A greasy patch beside paired charges: designing a nanobody for a thioredoxin-domain protein

Some binding sites are greasy, some are charged, and this one is both at once. The target is a thioredoxin domain-containing protein from the green alga Chlorella, and the surface in question mixes leucine, phenylalanine and a pair of neighbouring prolines with a lysine and a glutamate. A binder has to bury oily side chains against the first group while giving each charge an opposite partner. A misplaced polar group wastes the greasy surface, and a misplaced charge repels.

The binder is a nanobody, a single antibody domain that makes contact largely through three loops, CDR1 to CDR3. Every structure and every verdict below comes from computation, and no experiment stands behind any of it. Residue numbers simply count along each chain, not by an antibody scheme.

Target sequence: MQAPQLVTPTPLADAAALADALQRDRLQVVELYADWAGPTQALPTFWRKVAMEHGGQLPLDLSTACYEKCHDAPALAGHSSTSQPKFLLFKGGKQVACVEGVDPPGLLAAVNKQLAAASGAAAAHRSSDSEEE
Starting nanobody: QVQLQESGGGLVQAGGSLRLSCAASGQTSSIWFMGWFRQAPGKEREFVALIFLSDGETYYADSVQGRFTISRDNAETTVYLQMNSLKPEDTAVYYCAAYLRGRGGDELGEFYWGQGTQVTVSS

This is the structural model for those sequences.
């Protein structure tokens, strides 16, 4: 029996690394944390559970970014350093959601909304069966 | 389809305790996790606590950590929220929620909600 793997977010060292990550053609989930606090330790098992529900791999890219090291990035305009982590969801280089604090149901709802929007746009018009009403 | 039946709300003085219950019925084998949310007047609904039914792992909002405990009945699909050291800012309608797994093939899961139960904490 294979032991479950922890999901390890990719640390983004600076604004350039963040910009590069946001260009990928997948849903990007970035934990924004304050330098003094560090990234949360509360969610690695949550993300592993999400991965297992999707065939063993997350349907998204998971990263961390220190606000103080990345604050010049345009993607972080309007955000500030706080004691609670923020989870910023990006699609197509634009922020599409923000979940503050440790909130697994909020994260799941936000992720599902973005996955459904992509799937629904492609599938809804083609998965209606050919049976004529 | 899942139906959620909440109970246990009421009026309590600050410093007191209250225990909420939520019984699930219907397609309960599809439930991945259950939890509690709350909504105070004029505020958005916020996460309080959840428990995964497979392994009992729990998560709490920062505002209730250390004061509230979510638990479950292993034989029944029922969850409880033990609320201790209650404060006036805990006053809200508390909603039970269940998240059902998708059936596969890109079908995503979804939330089902209870009707809500009022908790009022007087100073």

In the starting model, the nanobody's W32 and F33 (CDR1) lie against the target's L108, with W32 also reaching K49 and E53. In CDR2, L50 touches P104 and P105, F52 covers K49, D55 and E57 form salt bridges with K49, and Y59 nestles among L43, F46 and P104. In CDR3, Y99 meets L108 and N112, R101 pairs with E53, and F111 rests on P105. Each candidate below mutates the parent, meaning the best design so far.

Briefly: E57K, Y59M, Y99L and L108R, and binding? In the parent, E57 hydrogen-bonds to T45 and pairs with K49. Y59 sits among L43, F46 and P104 with hydrogen bonds to T45 and the backbone of F46, Y99 touches the target's L108 and N112, and the binder's own L108 lies against N112, L115 and A116. The mutations impair it, with a large predicted loss, and the parent stays. The model finds no reliable placement for the new side chains. One likely factor is E57K, which swaps K49's opposite charge for a like one.

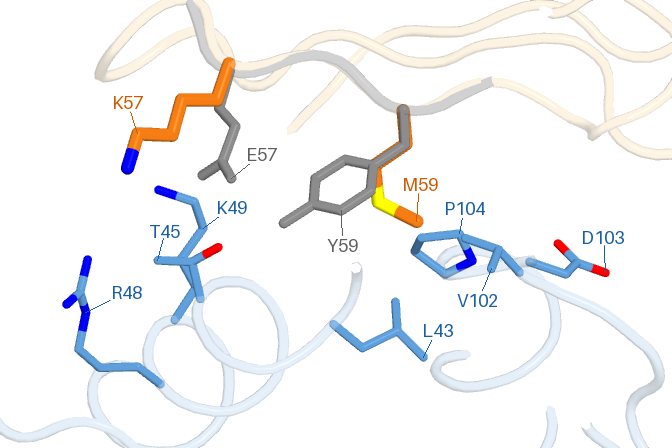
Close-up of Y59M and E57K laid onto the earlier design's pose, with old side chains in gray, new ones in orange and target residues including T45, K49 and P104 in blue. In every panel, a dashed line is a polar contact in that particular model; a bond that most other predictions lack is treated as absent in the text.

Does the candidate with F52I, Y59R, Y99A and L108M gain or lose affinity compared with the parent? F52 covers K49 in the parent, and the other three hold the contacts just described. It is predicted to lose affinity, by a wide margin, so the parent is kept. Again no trustworthy pose emerges. Y99A may matter, since it removes a whole aromatic ring from beside the target's L108, but the four changes can't be separated.

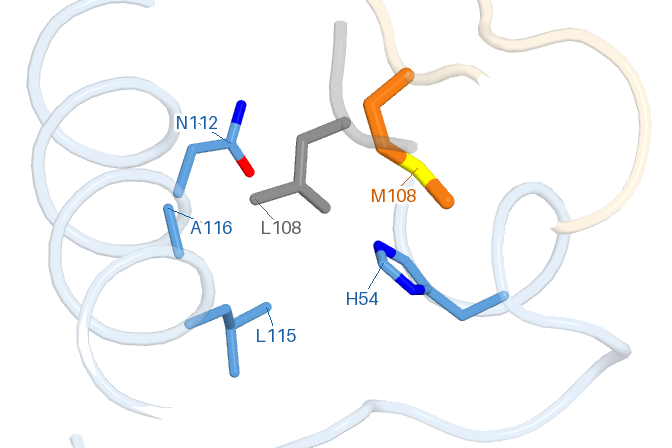
Close-up of L108M laid onto the earlier design's pose, with the target's H54, N112, L115 and A116.

Is it true that F33Y, Y59F and Y99S together would leave binding unaffected? F33 lies against the target's L108, while Y59 and Y99 have the roles already given. No, binding is predicted to drop sharply, and the parent remains. The interface can't be placed with confidence. F33Y and Y99S both put more polar surface near a leucine, which is a plausible cause. Y59F gives up a hydroxyl, but nothing here shows whether that helps or hurts.

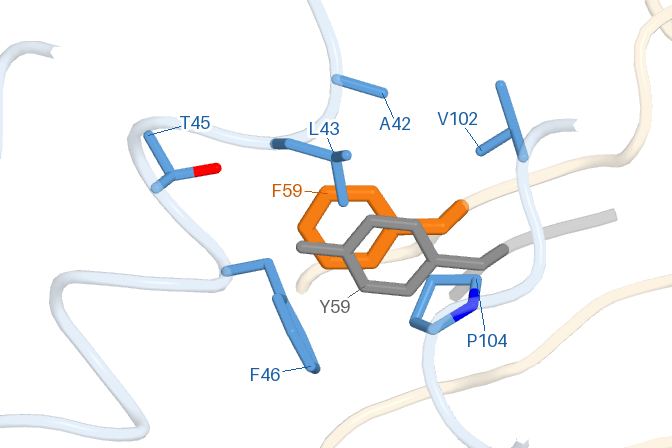
Close-up of Y59F, with target residues including L43, T45, F46 and P104.

Briefly: Y59F, D106A, E107G and L108M, and binding? Y59 and the binder's L108 have their usual contacts, while D106 and E107 in CDR3 have no steady partner. The set improves it, with a large predicted gain, and this candidate becomes the new parent. F59 now rests on T45, F46 and P104 without its hydrogen bonds, A106 and G107 graze the target around E53, H54 and N112, and M108 has no lasting contact. A reasonable inference is that shedding two acidic side chains suits a surface that includes E53, though the mutations came together.

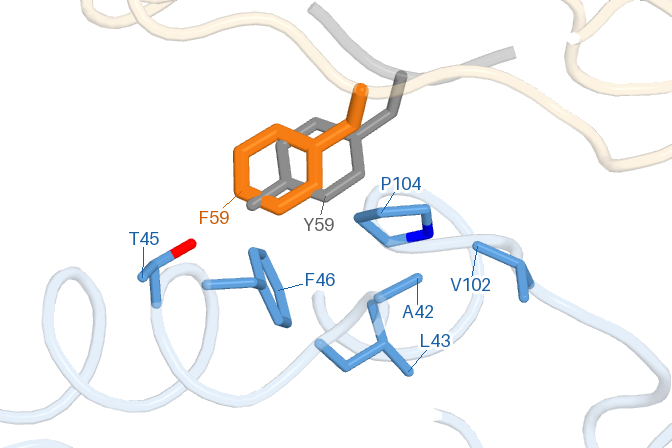
Close-up of Y59F, with target residues including L43, T45, F46 and P104.

Does the candidate with W32Q, F33E and D55F gain or lose affinity compared with the parent? W32 touches K49, E53 and the target's L108, F33 touches that same leucine, and D55 pairs with K49. It is predicted to lose a great deal, and the parent stands. No dependable pose is found. The chemistry offers a fair guess: F33E sets a charge against a leucine, while D55F discards a charge that K49 was using.

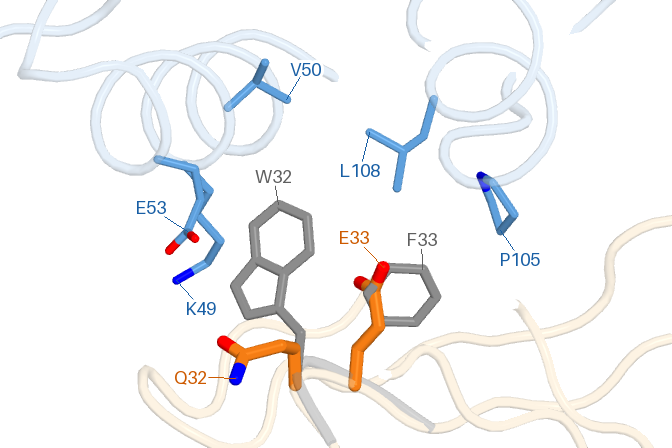
Close-up of W32Q and F33E laid onto the earlier design's pose, with the target's K49, V50, E53, P105 and L108.

Is it true that F52P, Y99G, G104S and F111V would leave binding unaffected? F52 covers K49, Y99 meets the target's L108 and N112, F111 lies on P105, and G104 touches nothing steadily. No, binding is predicted to fall far, leaving the parent in place. The model can't settle the new interface. Three aromatic rings vanish at once, so lost greasy surface is the likeliest explanation, without singling out one ring.

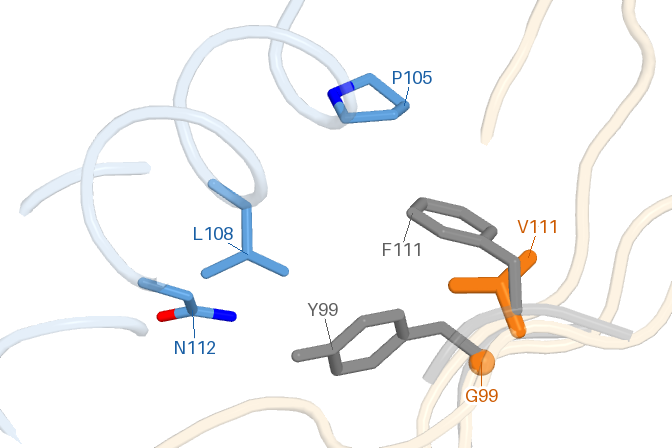
Close-up of F111V and Y99G laid onto the earlier design's pose, with the target's P105, L108 and N112.

Briefly: F52W, G104K, A106H and G107Q, and binding? F52 covers K49, A106 and G107 only graze the target, and G104 has no steady contact. The set impairs it, a clear predicted loss, and the parent is retained. W52 actually spreads over F46, K49, V50 and E53, while K104 and H106 find no stable partner and Q107 just brushes H54. The binder also sits differently. The contacts at W52 don't explain the loss; a broader touch at one position is no guarantee of a better whole.

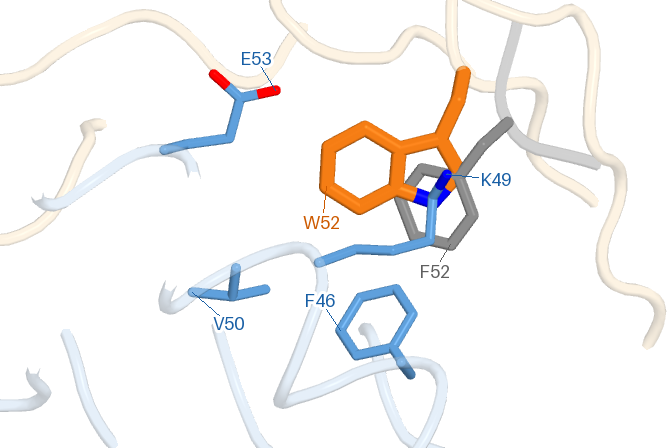
Close-up of F52W, with the target's F46, K49, V50 and E53.

Does the candidate with F33Y, L50I, R101P and G104A gain or lose affinity compared with the parent? F33 lies on the target's L108, L50 on P104 and P105, R101 pairs with E53, and G104 is idle. It is predicted to lose heavily, so the parent carries on. Its pose is unreliable. R101P is a natural suspect because proline has no charge to offer E53, but the other mutations may share the blame.

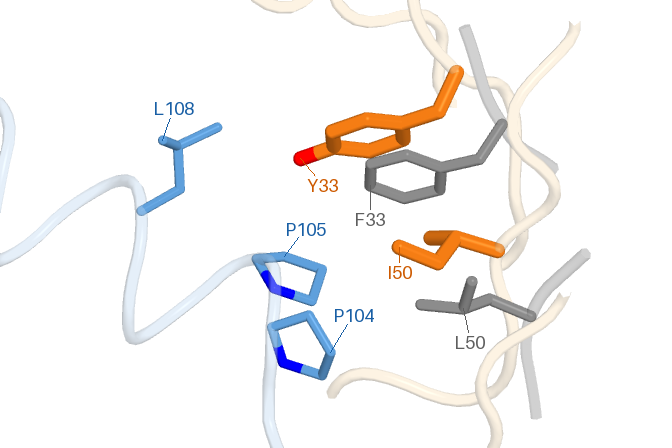
Close-up of L50I and F33Y, with the target's P104, P105 and L108.

Is it true that W32Y and G104K would leave binding unaffected? W32 spans K49, E53 and the target's L108, and G104 makes no steady contact. No, binding is predicted to drop steeply, and the parent holds. No confident arrangement appears. Tyrosine has a smaller ring system than tryptophan and may cover this mixed patch less well, though the added lysine can't be ruled out.

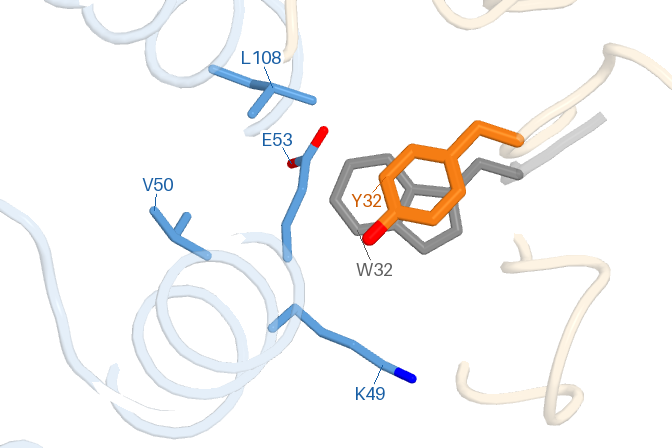
Close-up of W32Y, with the target's K49, V50, E53 and L108.

Briefly: F59Y and A106D, and binding? F59 rests on T45, F46 and P104, and A106 grazes E53 and N112. The pair impairs it, a plain predicted loss, and the parent is unchanged. Y59 regains a hydrogen bond to the backbone of F46 and keeps F46 and P104, while D106 makes a hydrogen bond to H54 through its own backbone. So hydrogen bonds are gained and the prediction still falls. An acid returning near E53 may be part of the cost.

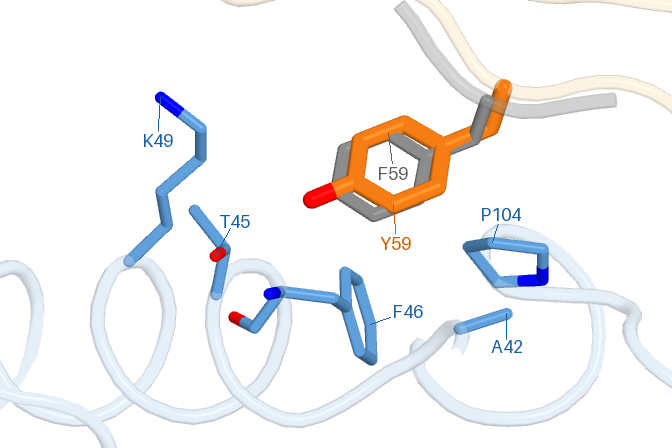
Close-up of F59Y, with the target's A42, T45, F46, K49 and P104.

Does the candidate with L50V, G105K and G107D gain or lose affinity compared with the parent? L50 lies on P104 and P105, G105 brushes E53, and G107 brushes H54 and N112. It is predicted to gain affinity, clearly, and becomes the new parent. V50 keeps P105 but lets go of P104, and neither K105 nor D107 has a steady contact. The binder shifts slightly, F52 adds F46, and F59 trades T45 for L43. The smaller valine may allow that resettling, but the contacts alone don't prove it.

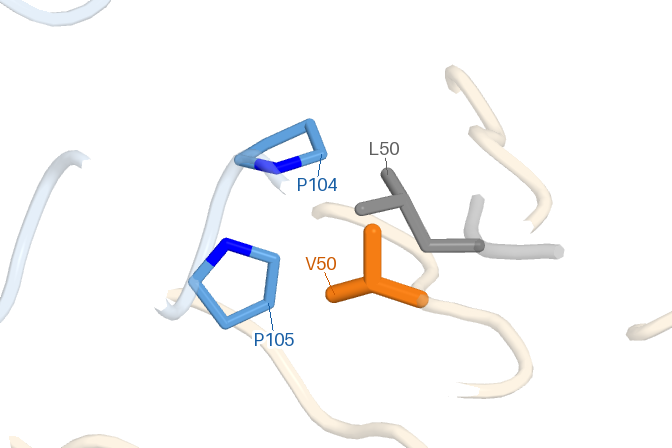
Close-up of L50V, with the target's P104 and P105.

Is it true that F52Y, R101Y and M108G would leave binding unaffected? In this parent F52 touches F46 and K49, R101 pairs with E53, and M108 lies against N112, L115 and A116. No, binding is predicted to drop strongly, and the parent stays. Y52 keeps only K49, Y101 touches E53 without a salt bridge, and G108 barely reaches E53 and N112. Y99 picks up a hydrogen bond to E53, yet W32 loses the target's L108. Losing the positive charge opposite E53 is a likely contributor.

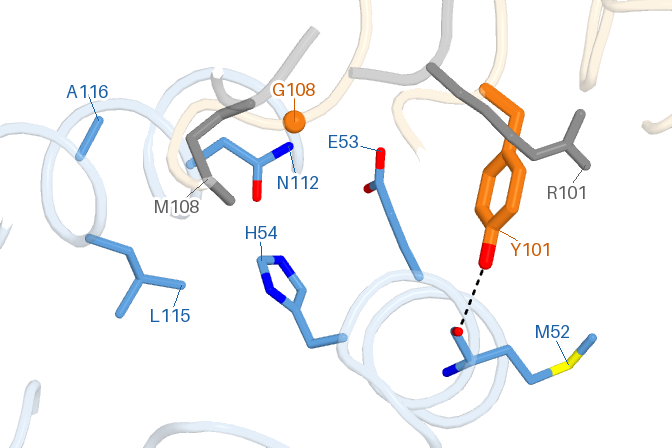
Close-up of M108G and R101Y, with target residues including E53, N112, L115 and A116.

Briefly: F33M, F52Y, E57D and E110N, and binding? F33 rests on P105 and the target's L108, F52 on F46 and K49, E57 hydrogen-bonds to T45 and pairs with K49, and E110 grazes H125. The set impairs it, with a large predicted loss, and the parent is kept. The pose is too uncertain to read. E57D preserves the negative charge, so the loss of F33's aromatic ring looks the more probable problem, though this remains a guess.

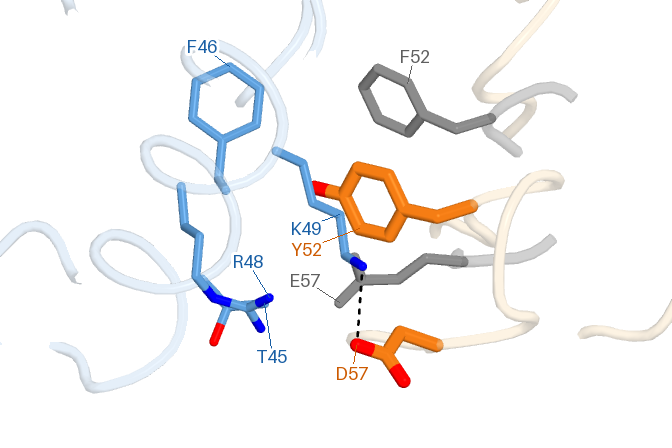
Close-up of F52Y and E57D, with the target's T45, F46, R48 and K49.

Does the candidate with V50A, A106E, M108K and F111W gain or lose affinity compared with the parent? V50 and F111 both lie on P105, A106 grazes S119 and A121, and M108 touches N112, L115 and A116. It is predicted to lose affinity by a wide margin, so the parent survives. No firm pose results. M108K points to one plausible reason, a charge set where methionine met leucine and alanine.

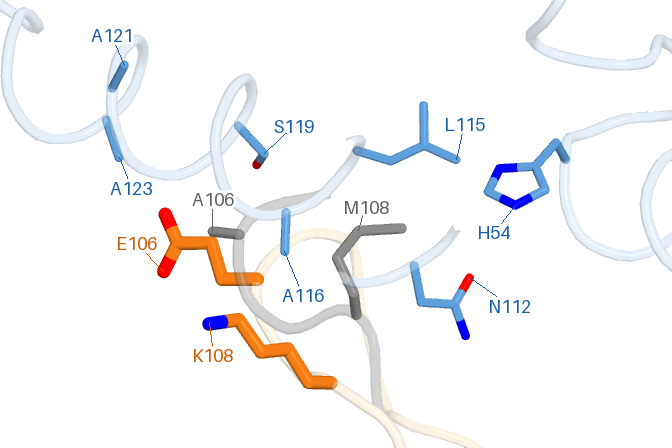
Close-up of M108K and A106E, with target residues including N112, L115, A116 and S119.

Is it true that E57D and D107G would leave binding unaffected? E57 hydrogen-bonds to T45 and pairs with K49, while D107 has no steady contact. No, binding is predicted to rise, a clear gain, and this candidate is the new parent. D57 keeps both the hydrogen bond and the salt bridge and lies closer along K49. G107 forms a hydrogen bond to N112 through its backbone, and A106 now rests on E53. Keeping the charge that K49 needs fits the result, but the two mutations can't be ranked.

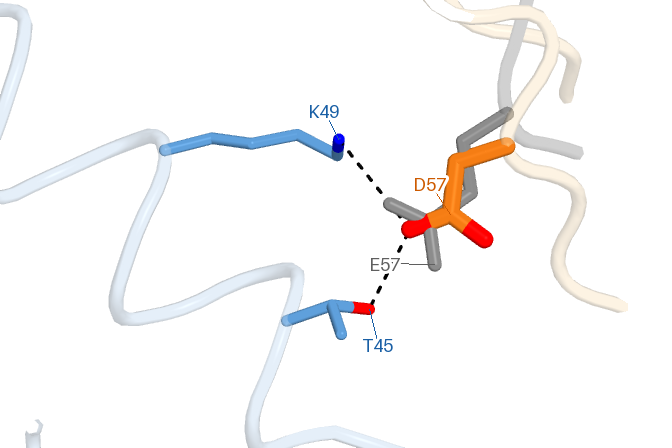
Close-up of E57D, with the target's T45 and K49.

Briefly: F59Y, R101A and M108R, and binding? F59 lies among L43, T45, F46, K49 and P104, R101 pairs with E53, and M108 has no steady contact in this parent. The set impairs it, with a large predicted loss, and the parent holds. Y59 regains hydrogen bonds to T45 and the backbone of F46, but A101 only grazes E53, R108 finds no steady partner, and A106 lets go of E53. The missing salt bridge at R101 is the most readable loss.

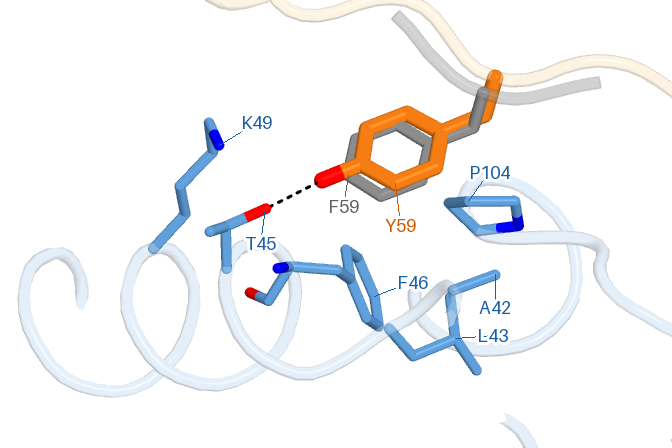
Close-up of F59Y, with target residues including L43, T45, F46, K49 and P104.

The best design overall is therefore the parent that carries E57D and D107G. Relative to the start it holds L50V, E57D, Y59F, G105K, D106A, E107G and L108M, and its predicted binding is far better.

Final nanobody: QVQLQESGGGLVQAGGSLRLSCAASGQTSSIWFMGWFRQAPGKEREFVAVIFLSDGDTFYADSVQGRFTISRDNAETTVYLQMNSLKPEDTAVYYCAAYLRGRGKAGMGEFYWGQGTQVTVSS

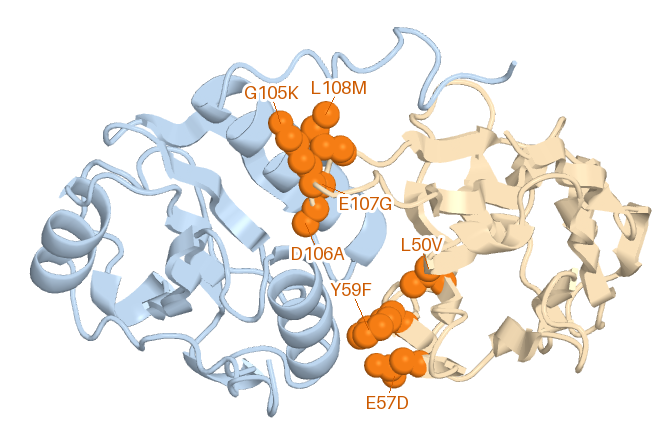
The whole final complex, with the target in pale blue, the binder in pale orange and the side chains that differ from the start as orange spheres.

So what does this target want, as far as the predictions go? They favor large aromatic side chains over the greasy patch. W32, F33, F52, Y99 and F111 hold K49, F46, P105 and the target's L108 between them, and every candidate that altered any of them fell, even when the substitute was another aromatic. Those changes always came in company, so the case for each is strong suspicion, not proof.

The charges need opposites. An acid at 57 serves K49, with aspartate appearing in one improved candidate and one failed one, while lysine appeared only in a failure. D55 also serves K49, and R101 answers E53; every candidate that replaced either of them lost ground.

At position 59, phenylalanine looks preferable to tyrosine despite making fewer hydrogen bonds, though it too failed once in poor company. At 50, valine arrived with a gain, while isoleucine and alanine came with losses. At 106, small, neutral alanine is favored over aspartate, glutamate or histidine. At 108, methionine is acceptable, and arginine, lysine and glycine appeared only in losing sets. Position 107 is less clear, since both glycine and aspartate arrived with gains, and the benefit of K105 is unexplained by any contact.

What to avoid, then, is trading away an aromatic, placing a charge against the leucines, or setting like charges beside K49 or E53. Nor should a new hydrogen bond or a wider contact be taken as an improvement in itself.